Researcher: The target is the single-stranded DNA-binding protein from Crocinitomicaceae.

Target sequence, numbered from 1: MNTVHNSVNLIGRTGINPVIRTFTNGVKLAKFSLATNETIFDPNGKTIKTQWHNLVAWGKKAELIEKYVKKGQMIAVEGKLINKVLTDLNGKKSKLTQIQVDEILLINQQLKHA

Starting design, an antibody Fv whose heavy and light chains (H: and L:) are each numbered sequentially from 1: VH: DVQLQESGPSLVKPSQTLSLTCSVTGDSVARKLWSWIRKFPGNRLEYMGYVVLRNVVYYNPSLKSRISITRDTSKNQYYLDLNSVTTEDTATYYCANLQYGYWGQGTLVTVSA VL: DIVLTQSPATLSVTPGNSVSLSCRASQSVSNYLHWYQQKSHESPRLLIKFATTRASGIPSRFSGSGSGTDFTLSINSVETEDFGMYFCQQNYGPNWTFGGGTKLEIK

The predicted pose of the binder on its target:
Amino acid sequence: MNTVHNSVNLIGRTGINPVIRTFTNGVKLAKFSLATNETIFDPNGKTIKTQWHNLVAWGKKAELIEKYVKKGQMIAVEGKLINKVLTDLNGKKSKLTQIQVDEILLINQQLKHA
Amino acid sequence: DVQLQESGPSLVKPSQTLSLTCSVTGDSVARKLWSWIRKFPGNRLEYMGYVVLRNVVYYNPSLKSRISITRDTSKNQYYLDLNSVTTEDTATYYCANLQYGYWGQGTLVTVSA
Amino acid sequence: DIVLTQSPATLSVTPGNSVSLSCRASQSVSNYLHWYQQKSHESPRLLIKFATTRASGIPSRFSGSGSGTDFTLSINSVETEDFGMYFCQQNYGPNWTFGGGTKLEIK
Repeated sequence: MNTVHNSVNLIGRTGINPVIRTFTNGVKLAKFSLATNETIFDPNGKTIKTQWHNLVAWGKKAELIEKYVKKGQMIAVEGKLINKVLTDLNGKKSKLTQIQVDEILLINQQLKHA
Repeated sequence: DVQLQESGPSLVKPSQTLSLTCSVTGDSVARKLWSWIRKFPGNRLEYMGYVVLRNVVYYNPSLKSRISITRDTSKNQYYLDLNSVTTEDTATYYCANLQYGYWGQGTLVTVSA
Repeated sequence: DIVLTQSPATLSVTPGNSVSLSCRASQSVSNYLHWYQQKSHESPRLLIKFATTRASGIPSRFSGSGSGTDFTLSINSVETEDFGMYFCQQNYGPNWTFGGGTKLEIK
């Protein structure tokens, strides 16, 4: 459960189909990108600014994502920020920011027909 | 069986806040997507906004800072507050979940001096 | 905003005849276009979802077609219970919109 100190709420559109990894203990990991748009107004008019976010989901959420989430889907997400430090083969470090998904809903899908 | 029922005043004076309640039975407002829609005289429909998951909201840009949609999971209700109303806000207001085809009966709210 | 333009605004028909209602979107909505019927003093009812799929309990005389920007609701052999308002609705973007509606009335 997210608290005020680490909570992210997004509505956005998936960029490509999620990538799924299944580990030897059976646990699934889903990785995908989510685009969020912001309308910017300035003296020259209206523009759309897009931010891309890296999302990860584990276990049951990853299973739902594997089954239902496709490229171009509009989804709502609640999650939290996770910062990772990655070290390459040469010892060089880089930083990766991800959003760990806690809750997800497909906004532009009618669910009653299932 | 899921039922949605709007309640609130039928008459609101200009510049006041219109406040409506949607009572939901047969399903939980804590999950899914719950919305407000209004129908103006002349049969034009406007999607006002929605709450989804626990803390995610979306509001129609035409309503901007005038609209607030909240919920109370202990009462299984969600709410519409529309500030600074004018006669142009006279409409029939519906609570709905269009993903599942749920609609309330609608409640006519007249904005008049 | 994605604008949905419905035509005609009013359609007069004799029961037993077939009709088609048009909905045109200002930009592509893929297949995220839905059709609703609203009779007098009732709440809207979902007829067609995702452009072509009949909702549960909808008679087979209703059918939908189209994708992208150009959509059609067809009613084969209109019955007296079919008169009322018809709306298209898109939920492709986060700002969901309705068309202006088509009134189906007896000729």

Modeller: Everything said here about structure and binding is presumably a reasonable guess from a structure prediction model; none of it has been measured.

Researcher: Start with H:V57I + H:Y58F, both in CDR-H2. The old valine and tyrosine each make only slight contact with the target's I11. After these mutations, does the binder bind the target more or less avidly?

Modeller: Apparently neither; predicted binding is about unchanged, and the starting design remains the incumbent. The new isoleucine and phenylalanine also just graze target I11. Both swaps keep the side chains largely hydrophobic at the edge of the contact, which probably explains the small effect.

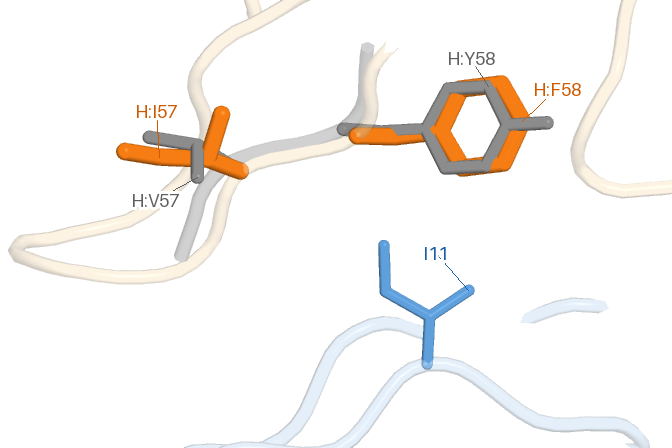
H:V57I and H:Y58F beside target I11, with old side chains in gray, new ones in orange and target residues in blue. The close-ups each come from a single predicted structure, whose polar contacts are dashed; only those that persist from model to model count as bonds in the text.

Researcher: Next, H:L53P + H:Q99L. H:L53, in CDR-H2, packs against target A76, V77, E78, E103, I104 and L105. H:Q99, in CDR-H3, hydrogen-bonds through its side chain to the backbone of target L106 and Q109, and pairs backbone to backbone with L111. Should I expect this double mutant to boost binding?

Modeller: No, expect a large decline, by the prediction. The incumbent stays. The model can't place the mutant reliably on the target, so there are no new contacts to interpret. One likely factor is that leucine at H:99 can't make the side-chain hydrogen bonds that glutamine made, but the two mutations can't be separated here.

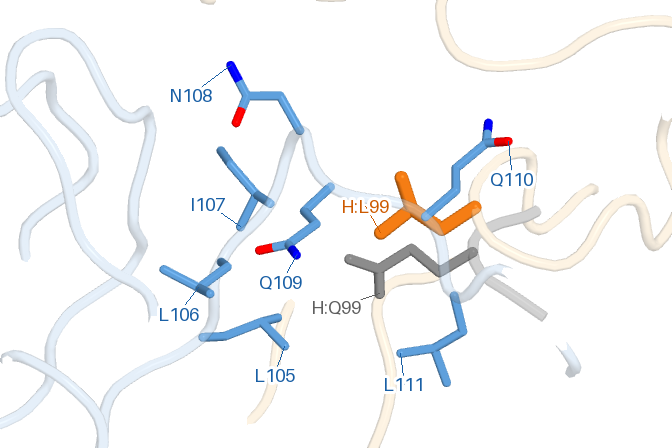
H:Q99L near target L106, Q109 and L111.

Researcher: Consider H:L98G + H:Y100D in CDR-H3. H:L98 lightly touches target Q110, while H:Y100 packs against L111 and K112. Can you tell me whether this improves or worsens binding to the target?

Modeller: Neither; it looks about neutral in the prediction, so the incumbent is kept. H:G98 has no lasting contact, H:D100 only brushes target L111 and K112, and L:W96 loses its packing on target I107. On those losses a decline would seem natural. The contacts don't explain why none is predicted.

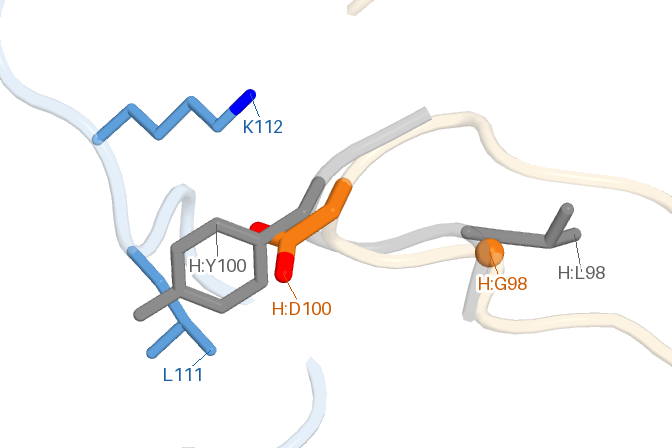
H:L98G and H:Y100D with target L111 and K112.

Researcher: Now H:L53T + H:Y100Q. The leucine covers that same strand patch from A76 to E78 and E103 to L105, and the tyrosine packs on target L111 and K112. In what direction, if any, would this move binding to the target?

Modeller: Downward, the model predicts, so the mutant is dropped. H:T53 hydrogen-bonds to target E78 and packs there, but loses the rest of the patch. H:Q100 holds no steady contact, and H:R54 loses both its backbone hydrogen bond and its salt bridge to E78. Threonine is smaller and more polar than leucine, so it probably covers the hydrophobic part of this surface less well.

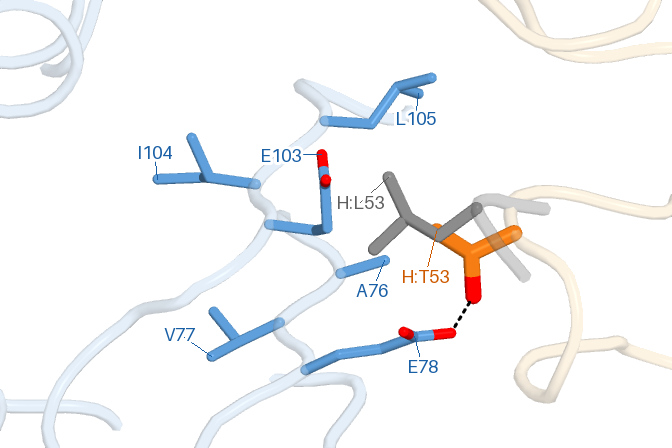
H:L53T against target A76, V77, E78, E103, I104 and L105.

Researcher: Take H:L98D + L:G93P. H:L98 has its light touch on target Q110; L:G93, in CDR-L3, lightly meets R13 and M74. After these mutations, does the binder bind the target more or less avidly?

Modeller: Less avidly, it seems from the prediction, and the incumbent holds. The binder shifts on the target. L:P93 now packs on target I11, G12 and M74, and L:Y32 gains contacts with R13, G72 and M74. In exchange, H:Q99 loses its hydrogen bonds to L106 and L111, and H:D98 touches nothing steadily. Proline is more rigid than glycine, which may contribute to the shift, though H:L98D could matter too.

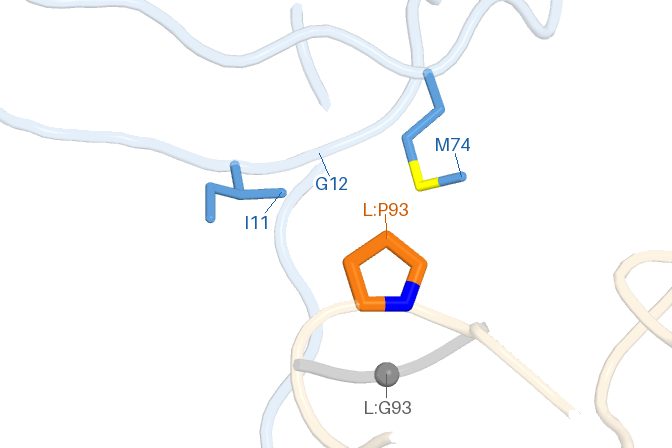
L:G93P near target I11, G12 and M74, with the old binder laid onto the new pose.

Researcher: What about H:G101D + L:S56Y? H:G101, in CDR-H3, and L:S56, in CDR-L2, both lack steady contact with the target. Should I expect a boost in binding?

Modeller: Yes, a boost is predicted, and this mutant becomes the new incumbent. H:D101 packs on target K112 and forms a salt bridge with it, while L:Y56 packs on H113 and A114. H:Q99 also gains a backbone pairing with K112, and L:L46 packs on Q110. The opposite charges of aspartate and lysine offer a plausible reason, but the tyrosine arrived at the same time and may share the credit.

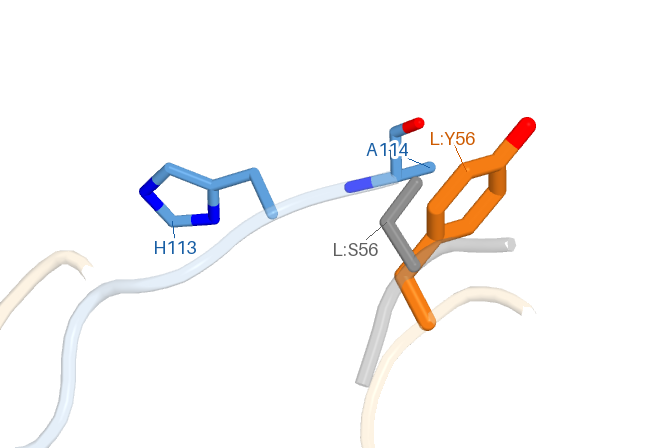
L:S56Y beside target H113 and A114.

Researcher: On that background, try H:K32S + H:V52F. H:K32, in CDR-H1, just touches target L105; H:V52, in CDR-H2, packs on A76 and L105. Can you tell me whether this improves or worsens binding to the target?

Modeller: It worsens it, and by a large margin in the prediction; the incumbent stands. H:F52 still packs on target A76 and L105 and adds I11, while H:S32 keeps its faint touch. But H:L33 moves from I107 to L105, and H:R54 and H:N55 lose their backbone hydrogen bonds to E78. Phenylalanine is much bulkier than valine and may disturb its neighbors, although the pair leaves that unproven.

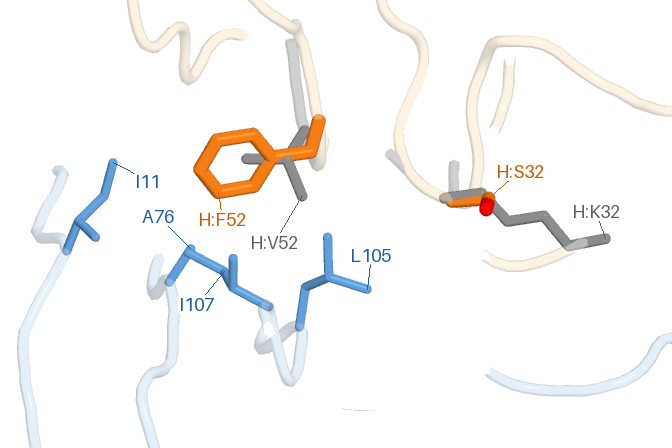
H:K32S and H:V52F around target I11, A76, L105 and I107.

Researcher: Turn to the light chain: L:F50K + L:Y92K. L:F50, in CDR-L2, packs on target Q109 and Q110. L:Y92, in CDR-L3, packs on R13 and makes a backbone hydrogen bond to it. In what direction, if any, would this move binding to the target?

Modeller: Downward, by prediction, so neither mutation is carried forward. L:K50 has no steady contact. L:K92 keeps the backbone hydrogen bond to target R13 and adds one to N108, but its side chain no longer packs on R13. H:L98 and H:Q99 also lose hydrogen bonds to Q110 and I107. The loss of two aromatic side chains is a likely reason; which one matters more is unclear.

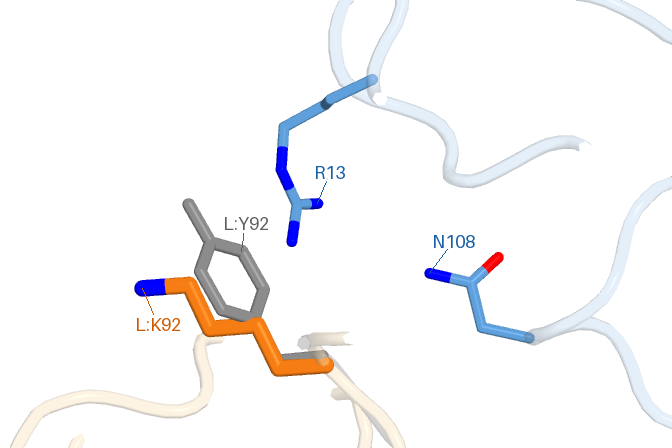
L:Y92K with target R13 and N108.

Researcher: Now H:R54Q + H:Y100K. In the incumbent, H:R54 makes a backbone hydrogen bond to target E78, and H:Y100 packs on L111. After these mutations, does the binder bind the target more or less avidly?

Modeller: Less avidly, according to the prediction, and the incumbent is unchanged. H:Q54 keeps that backbone bond and packs on target E78, while H:K100 only skims L111 and H113. H:V52 loses its packing on A76, and hydrogen bonds from H:L98 and H:Q99 to Q110 and I107 disappear. Glutamine lacks arginine's positive charge, a probable drawback near acidic E78, D102 and E103, but H:Y100K may also contribute.

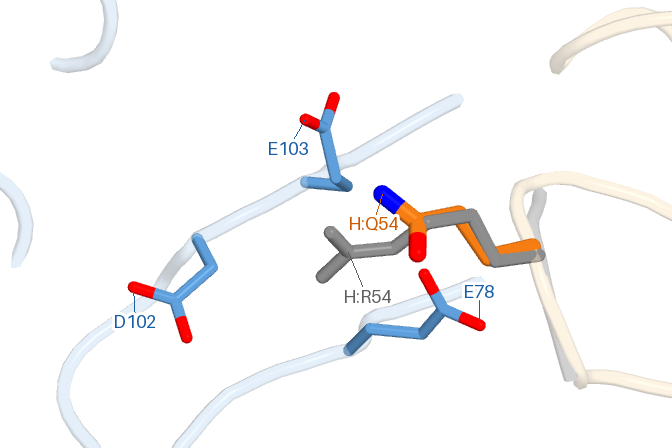
H:R54Q near target E78, D102 and E103.

Researcher: Consider H:V56M + H:Y100D. H:V56, in CDR-H2, packs on target N9, I11 and E78; H:Y100 packs on L111. Should I expect a boost?

Modeller: No, expect a decline in predicted binding; the incumbent remains. H:M56 packs on target N9, L10 and I11 but leaves E78, and H:N55 loses its backbone hydrogen bond there. H:D100 packs on K112, and L:K49 gains a hydrogen bond to the backbone of L111. Methionine is longer and more flexible than valine, so it may fit this spot less well. H:Y100D looked neutral earlier, but with a different partner and background, so it isn't cleared.

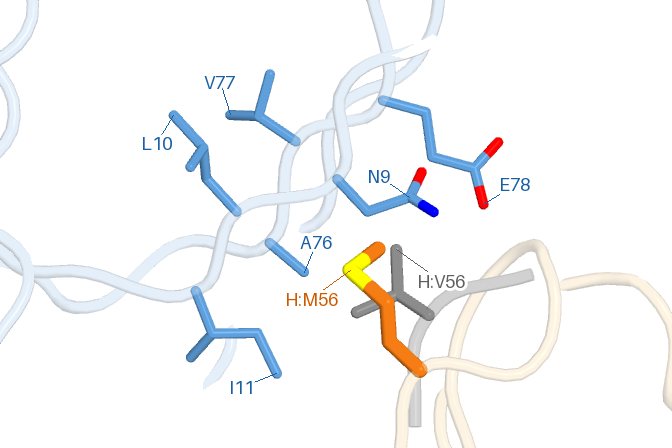
H:V56M against target N9, L10, I11 and E78.

Researcher: Return to the same two light-chain positions with L:F50I + L:Y92E. The phenylalanine still packs on target Q109 and Q110, and the tyrosine still packs on and hydrogen-bonds to R13. Can you tell me whether this improves or worsens binding to the target?

Modeller: It worsens it in the prediction, and the incumbent stays. L:E92 retains the backbone hydrogen bond to target R13 and gains a salt bridge with it, yet L:I50 has no steady contact. L:L46 also loses Q110, and L:N91 loses a hydrogen bond to N108. As with the lysine pair, two aromatic rings are gone, and a new charge pair apparently doesn't make up for that.

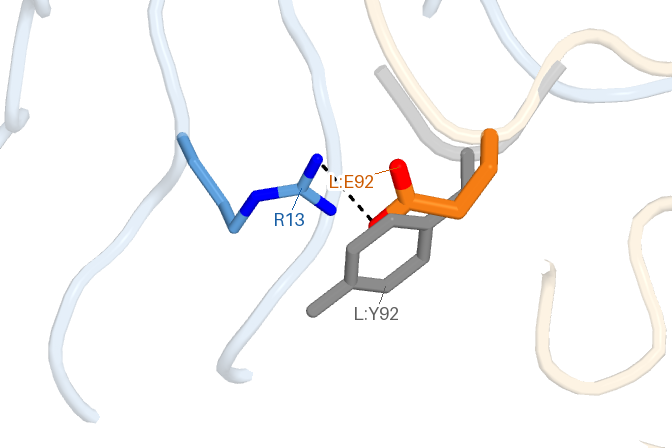
L:Y92E facing target R13.

Researcher: Next is H:K32V + H:D101Y. H:K32 barely reaches target L105, while H:D101 packs on and salt-bridges K112. In what direction, if any, would this move binding to the target?

Modeller: Downward, the prediction says, so the incumbent keeps H:D101. H:Y101 packs on target Q110 instead of K112, and H:V32 makes only faint contact with L105 and L111. H:Q99 loses its hydrogen bonds to I107 and K112. Tyrosine has no negative charge to pair with the lysine, which is a reasonable explanation, though H:K32V came along with it.

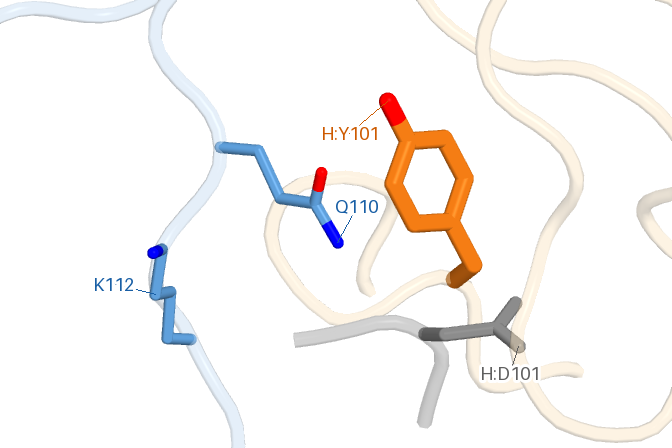
H:D101Y near target Q110 and K112.

Researcher: Now H:R31K + H:L53W. H:R31, in CDR-H1, slightly touches target E103; H:L53 packs across A76, V77, E78, E103, I104 and L105. After these mutations, does the binder bind the target more or less avidly?

Modeller: Less avidly, in the model's estimate; the incumbent holds. H:W53 still packs on all six of those target residues and adds a hydrogen bond to N9. H:K31 merely touches L105. Meanwhile H:R54 and H:N55 lose their backbone hydrogen bonds to E78, and H:V56 stops packing there. Tryptophan's larger size may come at the neighbors' expense.

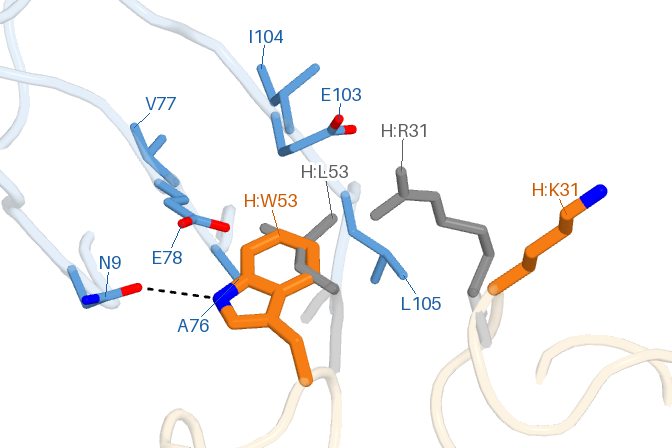
H:R31K and H:L53W with target N9, A76, E78, E103 and L105.

Researcher: Try H:R31L + L:A55V. H:R31 has that slight contact with target E103, and L:A55, in CDR-L2, has no steady contact. Should I expect this to boost binding?

Modeller: Yes, a boost is predicted, and this mutant takes over as the incumbent. H:L31 packs on target E103, and L:V55 packs on K112. H:R54 gains packing and a salt bridge with E103, while L:K49 gains a hydrogen bond to the backbone of Q110. Both new side chains are hydrophobic and add contact, a possible reason for the gain, but their shares can't be told apart.

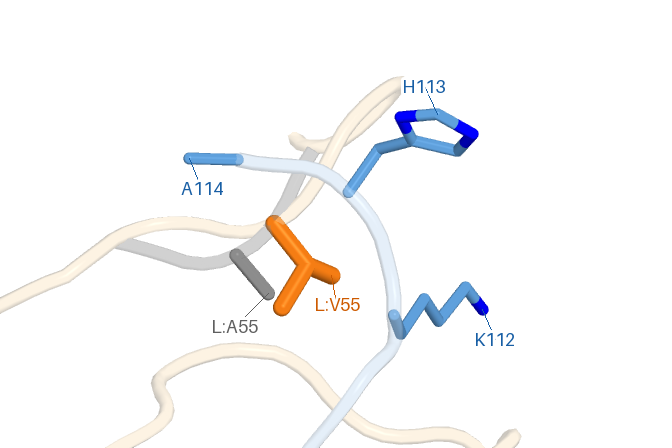
L:A55V near target K112, H113 and A114.

Researcher: With that incumbent, consider H:L53P + H:R54E. H:L53 covers the strand patch. H:R54 packs on target E78 and E103, salt-bridges D102 and E103, and makes a backbone hydrogen bond to E78. Can you tell me whether this improves or worsens binding?

Modeller: It worsens it, with a large drop predicted, so the incumbent stays. The binder takes a different pose: H:P53 packs on target I11, while H:E54 salt-bridges R13 and hydrogen-bonds to N37. Reversing the charge at H:54 would set glutamate against the acidic group that arginine had matched, a likely reason for leaving the old pose. H:L53P may add to the harm.

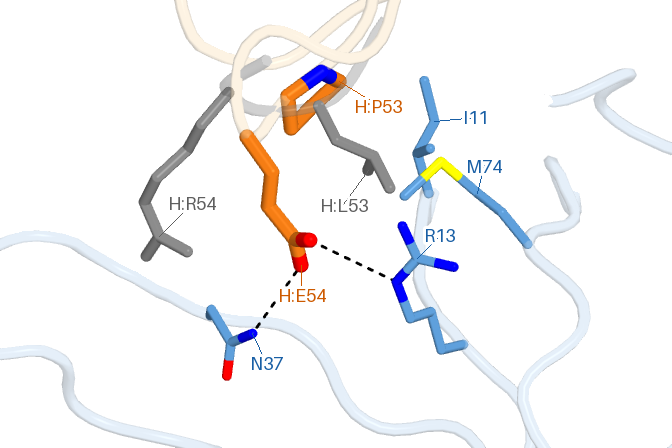
H:L53P and H:R54E near target I11, R13 and N37, with the old binder laid onto the new pose.

Researcher: Now H:L33A + H:V56I. H:L33, in CDR-H1, packs on target I107; H:V56 packs on N9, I11 and E78. In what direction, if any, would this move binding to the target?

Modeller: No clear direction; predicted binding stays about put, and so does the incumbent. H:A33 only touches target L105, but H:Y50 now packs on I107. H:I56 keeps all three of valine's contacts, and L:N91 gains a hydrogen bond to the backbone of Q109. The contact from H:Y50 may offset the smaller alanine.

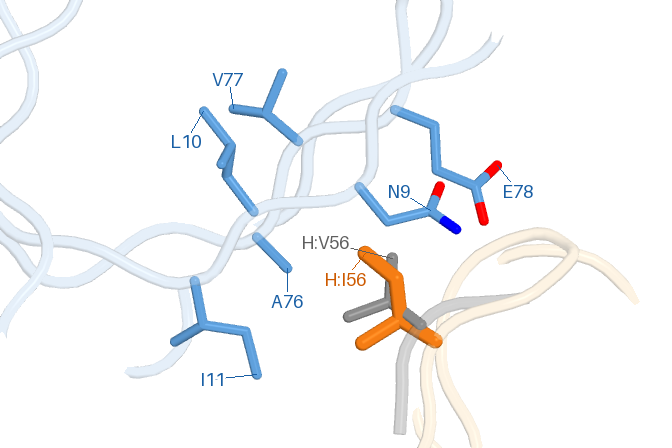
H:V56I against target N9, I11 and E78.

Researcher: Finally for this position, H:V56I + L:W96F. H:V56 has the same three contacts, and L:W96, in CDR-L3, packs on target I107. After these mutations, does the binder bind the target more or less avidly?

Modeller: More avidly, it seems from the prediction, and this mutant becomes the incumbent. H:I56 still packs on target N9, I11 and E78, and L:F96 still packs on I107. L:N91 and L:Y92 gain backbone hydrogen bonds to N108, and the side chain of L:N91 gains one to the backbone of Q109. Both swaps preserve hydrophobic character, and the added hydrogen bonds may account for the gain. Which mutation brings them is unresolved.

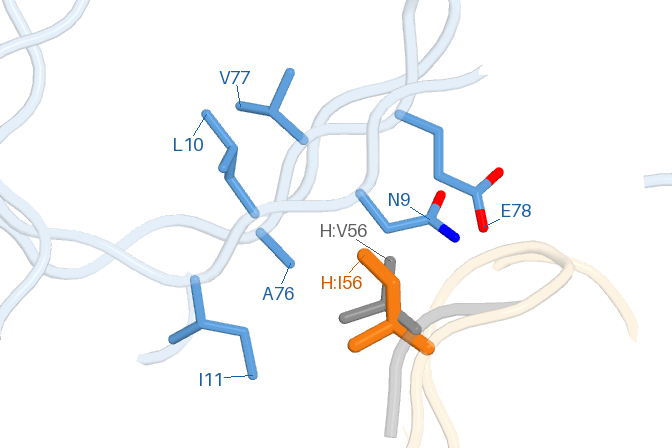
H:V56I with target N9, I11 and E78, in the mutant that also carries L:W96F.

Researcher: Which design is the best overall?

Modeller: The last incumbent, carrying H:R31L + H:V56I + H:G101D + L:A55V + L:S56Y + L:W96F. It is predicted to bind far better than the starting design, with a confidently modelled interface.

Final design: VH: DVQLQESGPSLVKPSQTLSLTCSVTGDSVALKLWSWIRKFPGNRLEYMGYVVLRNIVYYNPSLKSRISITRDTSKNQYYLDLNSVTTEDTATYYCANLQYDYWGQGTLVTVSA VL: DIVLTQSPATLSVTPGNSVSLSCRASQSVSNYLHWYQQKSHESPRLLIKFATTRVYGIPSRFSGSGSGTDFTLSINSVETEDFGMYFCQQNYGPNFTFGGGTKLEIK

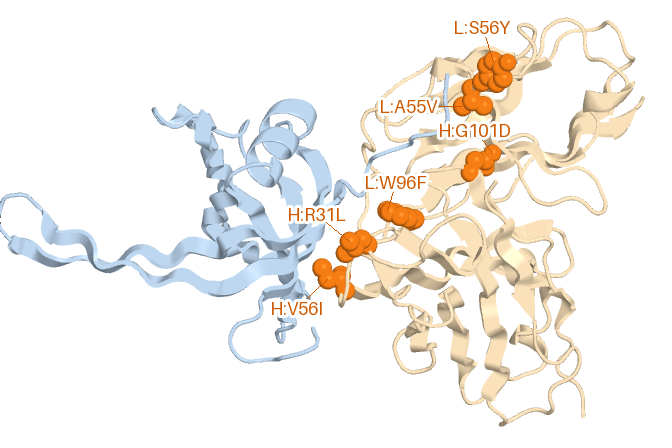
The whole final complex, with the target in pale blue, the binder in pale orange and the side chains that differ from the start as orange spheres.

Researcher: So what does this target want from a binder?

Modeller: On the heavy chain, the predictions favor leucine at H:53 over the strand patch of A76 to E78 and E103 to L105. Proline, threonine and tryptophan all came out worse there, though always with a partner mutation. Beside it, they favor a compact hydrophobic residue at H:52 and valine or isoleucine at H:56. H:54 wants arginine's positive charge near E78, D102 and E103; neutral glutamine and acidic glutamate both appeared in losing pairs.

Researcher: And around the target's tail, from I107 to A114?

Modeller: Glutamine at H:99 supplies hydrogen bonds to the backbone, and aspartate at H:101 suits K112. The light chain does best with phenylalanine at L:50 and tyrosine at L:92, which also reaches R13, and with an aromatic at L:96 for I107. L:V55 and L:Y56 add contacts with K112 and H113, but each arrived in a pair, so its own value is uncertain.

Researcher: What should be avoided, and where is there freedom?

Modeller: Avoid proline at H:53, negative charge at H:54 and the loss of both aromatics at L:50 and L:92. Be wary of proline at L:93 and of bulk at H:52. There seems to be more freedom at H:33, H:57 and H:58, where the tested changes looked neutral. H:100 is ambiguous: aspartate was neutral in one pair and part of a decline in another. Since every trial paired two mutations, single mutants would be the way to settle these points.